The binder covers a helical surface of a Lacal_2735 family protein from Bacteroides, where leucine and isoleucine side chains lie among many acidic residues and lysines. All structures and binding outcomes here are computed by a structure prediction model; none is measured experimentally.

Target sequence: MKKITEMYKELLKKRLERKKQELSAVEESINMGGVAAVEKKKYIELKAVINELESIIDMAETMFEKDE

Starting antibody Fv: VH: QVQLVQSGAEVKKPGSSVKVSCKASGGTSRNYIVGWVRQAPGQGLEWVGSVHMLFGKANYARKFQGRVTITADKSSNIAYMELTSLRFEDTAVYYCARRSNYFGFFSSGGSYYGMGVWGQGTTVTVSS VL: QSALTQPPSASGSPGQSVTISCTGTYNGGVVLDDVSWYQQHAGKVPKLMIFEVSKRPSGVPDRFSGSKSGNTASLTVSGLQAEDEADYYCSSYSYSKDIAVFGGGTKLTVL

A model of the two together, with the target as the first chain:
């Protein structure tokens, strides 16, 4: 049975993976010649969300780290 | 400051394997990517692959898929790149480089979205 | 499969400006919104000069600038100095895949 802290970290990582999948679709659209302002704005927004999620997960790993 | 120190030069025979290490020091966060870039004599820079030091996830350039394994030991803050079935054309200097994906939460300034910190390089020579 | 094309060489006299191009040559294969530029002197490790098209790391002189238009990114070196003689590489990065691609490099000669 998983601890609540491990479940929380798993949920954050799952959300991160979904955002990376969304970004991959936007990257593909831009690479196929999609240059609309909406697509470029979404690219910037998704990068920011991914960076925040990675930072939150890094903080959670540090806060839940086992000390000696 | 953050530094990347790589293992020493290697001389290998065709068909063998090489494992290069890259130790990061001077930082506190594991939220960064170590990329591996090689440069054959007289040639340009070529991406090999990467590993995320926090998550341990590796990604490989298509050219190297099936022959390269890149890993992270986050307890020691060391990344490894292993290249198998070595060929003469694998003779190169192999660099590790660090890419940060964010500014500042556990890092003091200087984090960049490019490869801002480079190891000294490891020369791998494939020779019979 | 994506590739980035750079001219193999460029040159200029001290005090002049030179521009090095970096063009995506694969249909939809690169994201030019995350282009970086690296300087490499002979026998030295590469150094990051520009990231995210036009941003400079701390310590890089403002005579190095980056831009893009369409499927071409550019590095401009103004006020050329002898120490600018080096190889220059562009690179594109995929945030979703955490992989990069490099251009073939441009040897900049200061005359």
């Amino acid at each position: 049975m998983k601890k609540i802290t491990e479940m929380y970290k798993e949920l954050l990582k799952k959300r991160l993976e979904r955002k990376k999948q969304e970004l991959s679709a936007v990257e593909e659209s831009i690479n196929m010649g999609g240059v609309a302002a909406v697509e470029k704005k979404k690219y910037i927004e998704l990068k920011a969300v991914i960076n925040e999620l990675e930072s939150i997960i890094d903080m959670a790993e540090t806060m839940f780290e086992k000390d000696e | 400051q953050v530094q990347l120190v790589q293992s020493g030069a290697e001389v290998k025979k065709p068909g063998s394997s090489v494992k290069v290490s890259c130790k990061a020091s001077g930082g506190t966060s594991r939220n960064y990517i170590v990329g591996w870039v090689r440069q054959a004599p007289g040639q340009g820079l070529e991406w090999v692959g990467s590993v995320h030091m926090l998550f341990g996830k590796a990604n490989y350039a298509r050219k190297f898929q099936g022959r390269v394994t890149i890993t992270a030991d986050k307890s020691s803050n060391i990344a490894y790149m292993e290249l198998t079935s070595l060929r003469f054309e694998d003779t190169a200097v192999y660099y590790c480089a660090r890419r940060s994906n964010y500014f500042g939460f556990f890092s003091s300034g200087g984090s960049y979205y490019g490869m801002g910190v480079w190891g000294q390089g490891t020369t791998v020579t494939v020779s019979s | 499969q994506s590739a980035l094309t750079q001219p193999p060489s460029a040159s200029g006299s001290p005090g002049q400006s030179v521009t090095i191009s970096c063009t995506g040559t694969y249909n939809g294969g690169v994201v030019l919104d995350d282009v970086s530029w690296y300087q490499q002197h002979a026998g030295k490790v590469p150094k990051l000069m520009i990231f995210e098209v036009s941003k400079r790391p701390s310590g890089v002189p403002d005579r190095f600038s980056g831009s893009k238009s369409g499927n071409t990114a550019s590095l401009t070196v103004s006020g050329l100095q002898a120490e600018d003689e080096a190889d220059y590489y562009c690179s594109s990065y995929s945030y979703s895949k955490d992989i990069a691609v490099f251009g073939g490099g441009t040897k900049l000669t200061v005359l």

Numbering is sequential along each chain. Initially, the heavy chain sits around target Glu54 and Asp58, and the light chain around target Lys20, Glu27 and Lys47. Each design is made from, and compared with, the best so far, called the reference.

## Design 1

Light-chain Ser94Asp/Lys97Arg changes two CDR-L3 residues at target Glu27: the serine grazes it and the lysine forms a salt bridge. The design is predicted to bind worse. It cannot be placed reliably, but repulsion between the new aspartate and that glutamate is plausible.

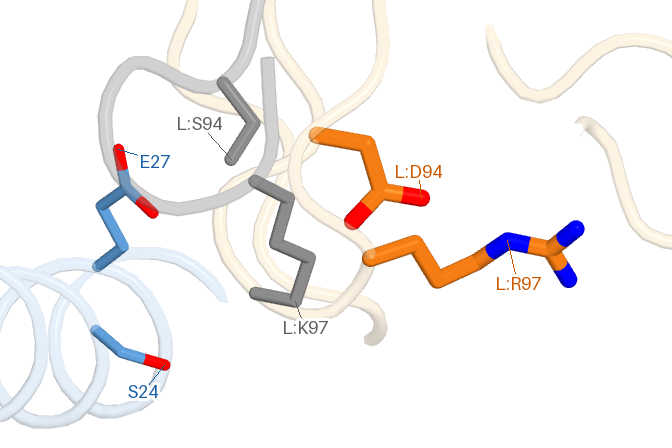
Light-chain Ser94Asp/Lys97Arg is overlaid on the reference pose near target Ser24 and Glu27, with old side chains gray, new ones orange and target residues blue. Here and below, any dashes link polar atoms that lie close in one sampled model; the text goes by what most predictions agree on, which may be fewer bonds.

## Design 2

Heavy-chain Phe106Tyr accompanies light-chain Ser96Asp. The phenylalanine rests on target Met59, while the serine contacts target Leu23 and Ser24 and hydrogen-bonds to Glu27. Predicted affinity is lower. No dependable pose emerges, though an acid facing target Glu27 is again a suspect.

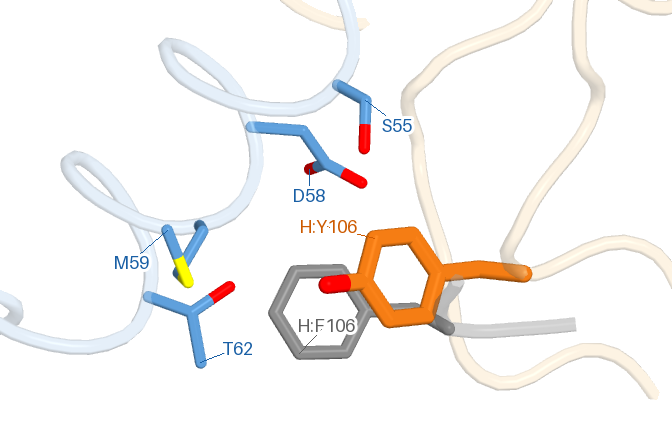
Heavy-chain Phe106Tyr is overlaid near target Ser55, Asp58, Met59 and Thr62.

## Design 3

Heavy-chain Ser29Asn/Phe55Met comes with light-chain Gly28Tyr. The serine hydrogen-bonds to target Asp58, the phenylalanine lies against target Lys13, Leu16, Glu54 and Ile57, and the glycine has no lasting contact. Predicted binding is essentially unchanged, so the reference stays.

The methionine keeps those contacts except Glu54, the asparagine only brushes Asp58, and the tyrosine finds no partner. Gains elsewhere, including a salt bridge from heavy-chain Arg30 to target Glu65, may offset the losses.

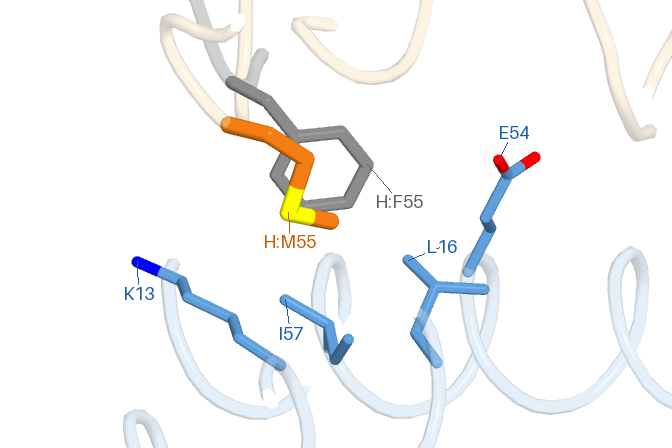
Heavy-chain Phe55Met is shown with target Lys13, Leu16, Glu54 and Ile57.

## Design 4

Heavy-chain Phe55Tyr adds a hydroxyl to the same CDR-H2 ring, beside target Leu16 and Ile57. This is expected to hurt. The resulting pose is uncertain, but a polar tip may be costly to bury against these aliphatic residues.

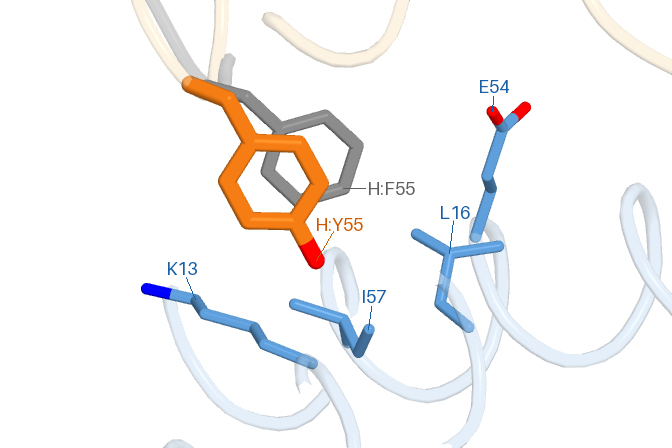
Heavy-chain Phe55Tyr is overlaid near target Lys13, Leu16, Glu54 and Ile57.

## Design 5

Heavy-chain Ile33Arg joins light-chain Val31Ile/Tyr95Leu. The original isoleucine has no consistent contact, the valine touches target Tyr43, and the tyrosine lies against target Lys47 with a backbone hydrogen bond to Glu27. The modelled interface improves greatly, and this becomes the reference.

In a shifted pose, the arginine forms a salt bridge with target Glu54, despite approaching the positive Lys20. Light-chain Ile31 meets target Glu27 and Asn31, and light-chain Leu95 nestles against target Leu23, Lys47 and Ile50. Charge pairing and hydrophobic packing probably contribute, though their shares cannot be separated.

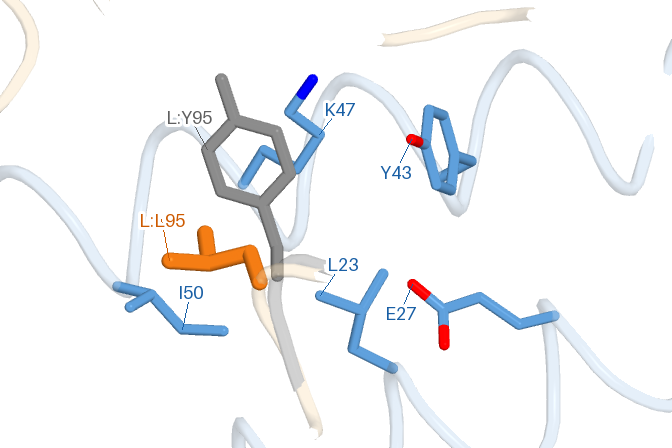
Light-chain Tyr95Leu is shown with target Leu23, Glu27, Tyr43, Lys47 and Ile50.

## Design 6

Heavy-chain Tyr112His is paired with light-chain Ser96Gly. The tyrosine has no stable contact; the serine touches target Leu23 and Ser24 and hydrogen-bonds to Glu27. Predicted affinity is higher, and both mutations carry forward.

The histidine also lacks a partner, while the glycine bonds to target Glu27 through its backbone. The pose shifts again: heavy-chain Arg30 gains a salt bridge to target Glu61, and heavy-chain Arg33 loses its own to Glu54. Removing the serine side chain may let CDR-L3 settle more comfortably against the helix.

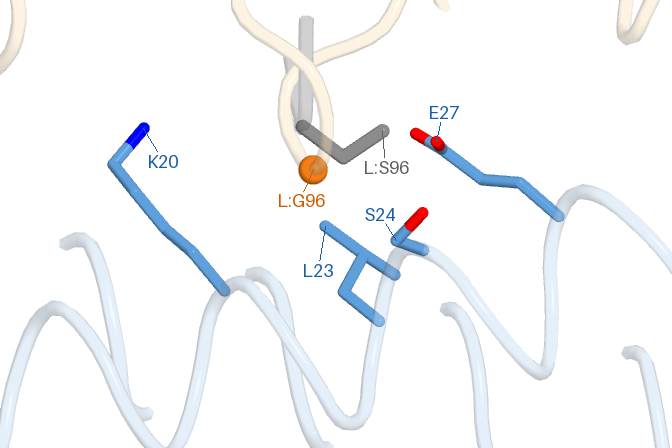
Light-chain Ser96Gly is shown with target Lys20, Leu23, Ser24 and Glu27.

## Design 7

Heavy-chain Phe106Glu is combined with light-chain Leu95Met/Gly96Lys. The phenylalanine now only skims target Asp58, the leucine contacts target Leu23, Lys47 and Ile50, and both light-chain residues make backbone hydrogen bonds to target Glu27. The design is predicted to bind far worse and has no trustworthy pose. The lysine may crowd the helix, and the glutamate may repel target Asp58.

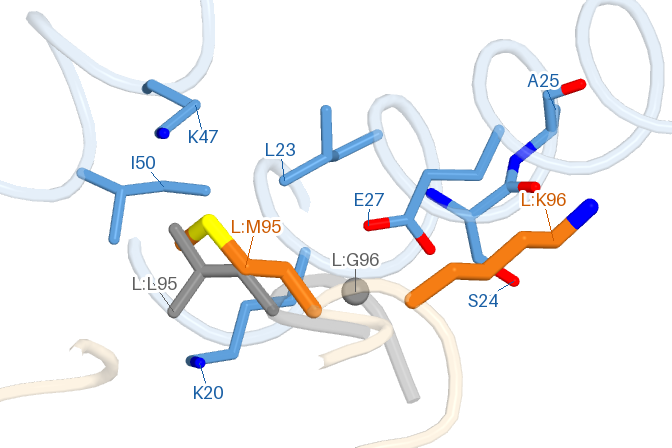
Light-chain Leu95Met/Gly96Lys is overlaid near target Lys20, Leu23, Ser24, Ala25, Glu27, Lys47 and Ile50.

## Design 8

Light-chain Lys97Tyr replaces a lysine that hydrogen-bonds to target Ser24 and forms a salt bridge with Glu28. Predicted affinity stays level, and the mutation is not kept. The tyrosine touches both residues and hydrogen-bonds to Glu28, suggesting that positive charge is dispensable here.

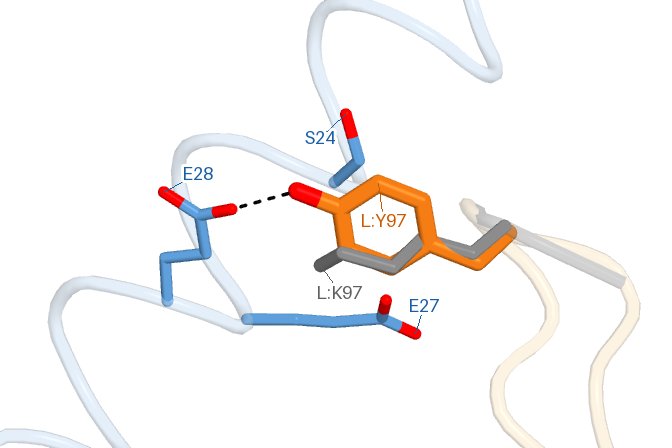
Light-chain Lys97Tyr is shown with target Ser24, Glu27 and Glu28.

## Design 9

Heavy-chain Phe106Arg accompanies light-chain Gly29Val/Asp98Leu. On the target, the phenylalanine grazes Asp58, the glycine makes a backbone hydrogen bond to Asn31, and the aspartate pairs with Lys20. The combination is predicted to destabilize the complex severely. New contacts cannot be assigned, but losing the salt bridge is one likely cost, and valine may distort CDR-L1.

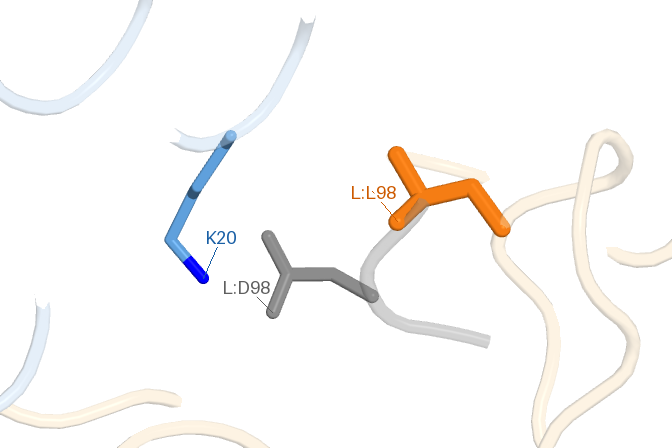
Light-chain Asp98Leu is overlaid near target Lys20.

## Design 10

Heavy-chain Phe106Gly and light-chain Gly96Val replace the ring skimming target Asp58 and the glycine bonded to target Glu27. Predicted affinity is much lower. The binder's placement is unresolved, although a branched side chain may not fit where the glycine approaches the helix.

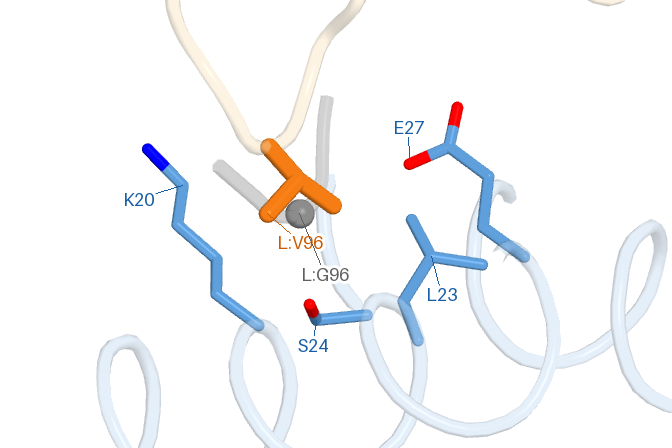
Light-chain Gly96Val is shown with target Lys20, Leu23, Ser24 and Glu27.

## Design 11

Heavy-chain Phe55Met is paired with light-chain Gly96Thr. The phenylalanine contacts target Lys13 and Ile57, and the glycine backbone binds target Glu27. The pair is expected to hurt badly, and no reliable pose results. Because this methionine is tolerated in design 3, albeit in another background, crowding by threonine is the likelier cause.

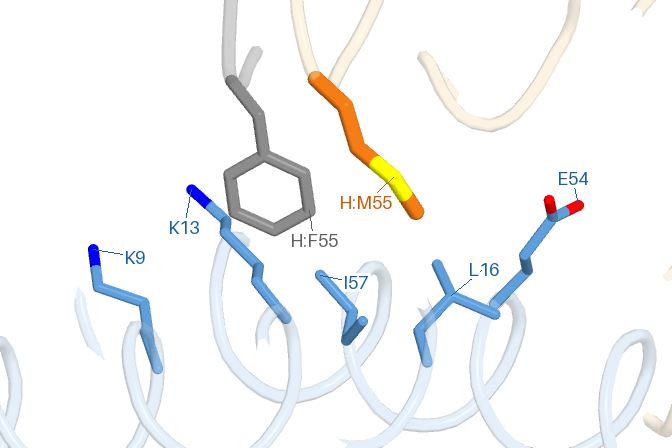
Heavy-chain Phe55Met is shown with target Lys9, Lys13, Leu16, Glu54 and Ile57.

## Design 12

Heavy-chain Gly109Ser comes with light-chain Asp33Thr. The glycine makes no persistent contact, and the aspartate rests against target Tyr43. This design is predicted to bind better and becomes the reference.

The serine remains unengaged, but the threonine touches target Ile30 and Tyr43 and hydrogen-bonds to the latter. Its methyl and hydroxyl groups probably suit this partly nonpolar patch better than a carboxylate. Heavy-chain Arg33 also regains its salt bridge to target Glu54.

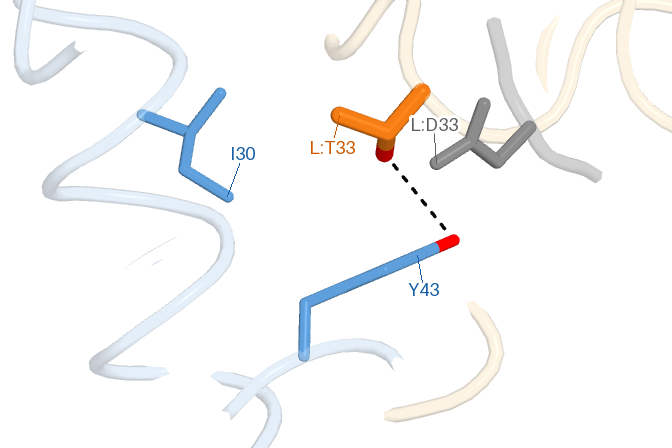
Light-chain Asp33Thr is shown with target Ile30 and Tyr43.

## Design 13

Heavy-chain Val34Ile enlarges a CDR-H1 residue with no regular target contact. The modelled interface deteriorates. The isoleucine makes no such contact either, yet heavy-chain Lys57 loses its salt bridge to target Glu17, and light-chain Leu95 leaves target Ile50. The effect appears indirect, and local contacts do not explain it.

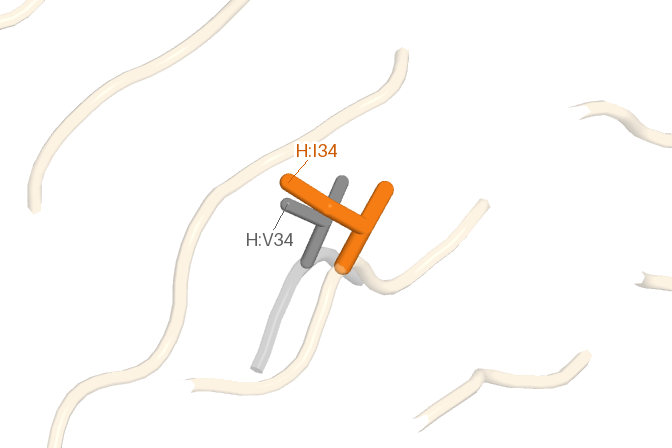
Heavy-chain Val34Ile is shown with no target residue close enough to draw.

## Design 14

Heavy-chain Phe55Leu replaces the ring lying against target Lys13, Leu16, Glu54 and Ile57. The mutation is predicted to stabilize the complex and is kept.

The leucine retains only Ile57, and salt bridges to target Glu17 and Glu65 disappear elsewhere, so the contacts do not account for the gain. A compact aliphatic side chain may simply fit with less strain than a ring.

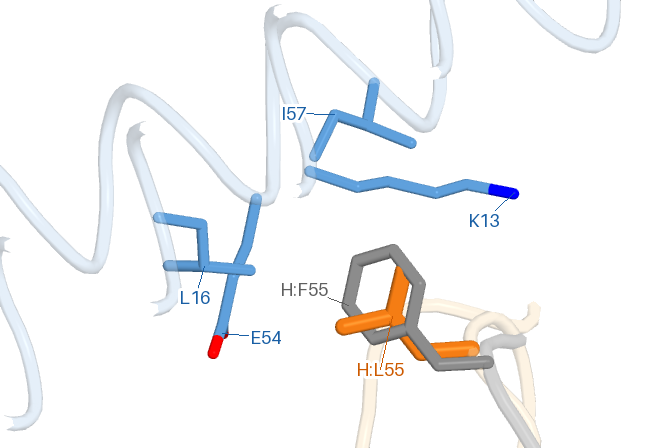
Heavy-chain Phe55Leu is shown with target Lys13, Leu16, Glu54 and Ile57.

## Design 15

Heavy-chain Asn31Tyr/Phe103Leu changes an asparagine against target Glu54 and Asp58 and a phenylalanine that just reaches target Asn51. Predicted affinity is lower. The tyrosine keeps the same partners and the leucine brushes target Ser55, but heavy-chain Leu55 loses target Ile57, and heavy-chain Lys74 nears the like-charged target Lys13. The bulkier tyrosine may displace the neighbouring loop.

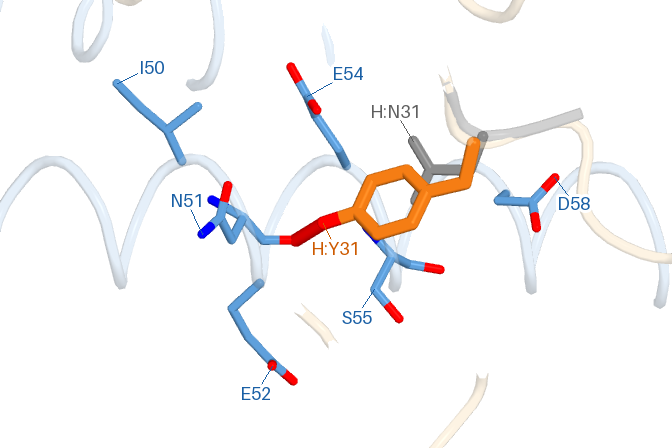
Heavy-chain Asn31Tyr is shown with target Ile50, Asn51, Glu52, Glu54, Ser55 and Asp58.

## Design 16

Heavy-chain His52Ala/Lys57Asn joins light-chain Asp98Trp. On the target, the histidine grazes Glu54, the lysine rests on Glu17, and the aspartate forms a salt bridge with Lys20. The design is predicted to bind much worse. Its pose is undetermined, but as in design 9, removing that acidic partner is a plausible cause.

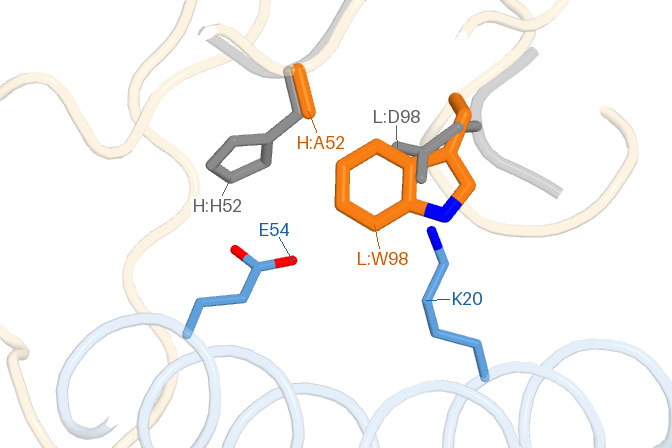
Light-chain Asp98Trp and heavy-chain His52Ala are overlaid near target Lys20 and Glu54.

## The resulting interface

Design 14 is the best overall and is predicted to bind far better than the start, with a confidently modelled interface. It carries heavy-chain Ile33Arg/Phe55Leu/Gly109Ser/Tyr112His and light-chain Val31Ile/Asp33Thr/Tyr95Leu/Ser96Gly.

Final sequence: VH: QVQLVQSGAEVKKPGSSVKVSCKASGGTSRNYRVGWVRQAPGQGLEWVGSVHMLLGKANYARKFQGRVTITADKSSNIAYMELTSLRFEDTAVYYCARRSNYFGFFSSSGSHYGMGVWGQGTTVTVSS VL: QSALTQPPSASGSPGQSVTISCTGTYNGGVILTDVSWYQQHAGKVPKLMIFEVSKRPSGVPDRFSGSKSGNTASLTVSGLQAEDEADYYCSSYSLGKDIAVFGGGTKLTVL

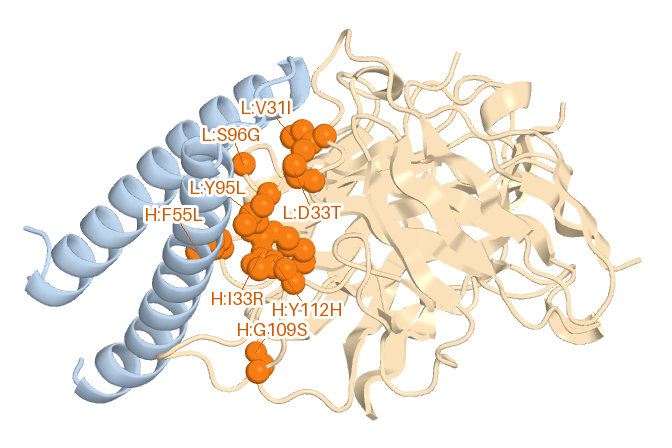
The final complex shows the target in pale blue, the binder in pale orange, and side chains differing from the start as orange spheres.

In the light chain, the predictions favor leucine at 95 against target Leu23 and Ile50, glycine at 96 with its backbone bonded to target Glu27, and aspartate at 98 opposite target Lys20. They also favor isoleucine at 31 and a small, neutral hydrogen-bonding residue at 33 beside target Tyr43. These preferences are inferred from combined mutations, whereas a single mutation shows that position 97 tolerates tyrosine.

In the heavy chain, the predictions favor leucine over phenylalanine or tyrosine at 55, beside target Ile57. The best model also places heavy-chain Arg33 and Asn101 against target Glu54, and heavy-chain Ser29 against target Asp58, giving those acids positive or hydrogen-bonding partners.

The predictions argue against acids at light-chain 94 or 96 near target Glu27, long or branched side chains at light-chain 96, and hydrophobic replacements for light-chain Asp98. They also disfavor extra bulk at heavy-chain 34 and possibly 31.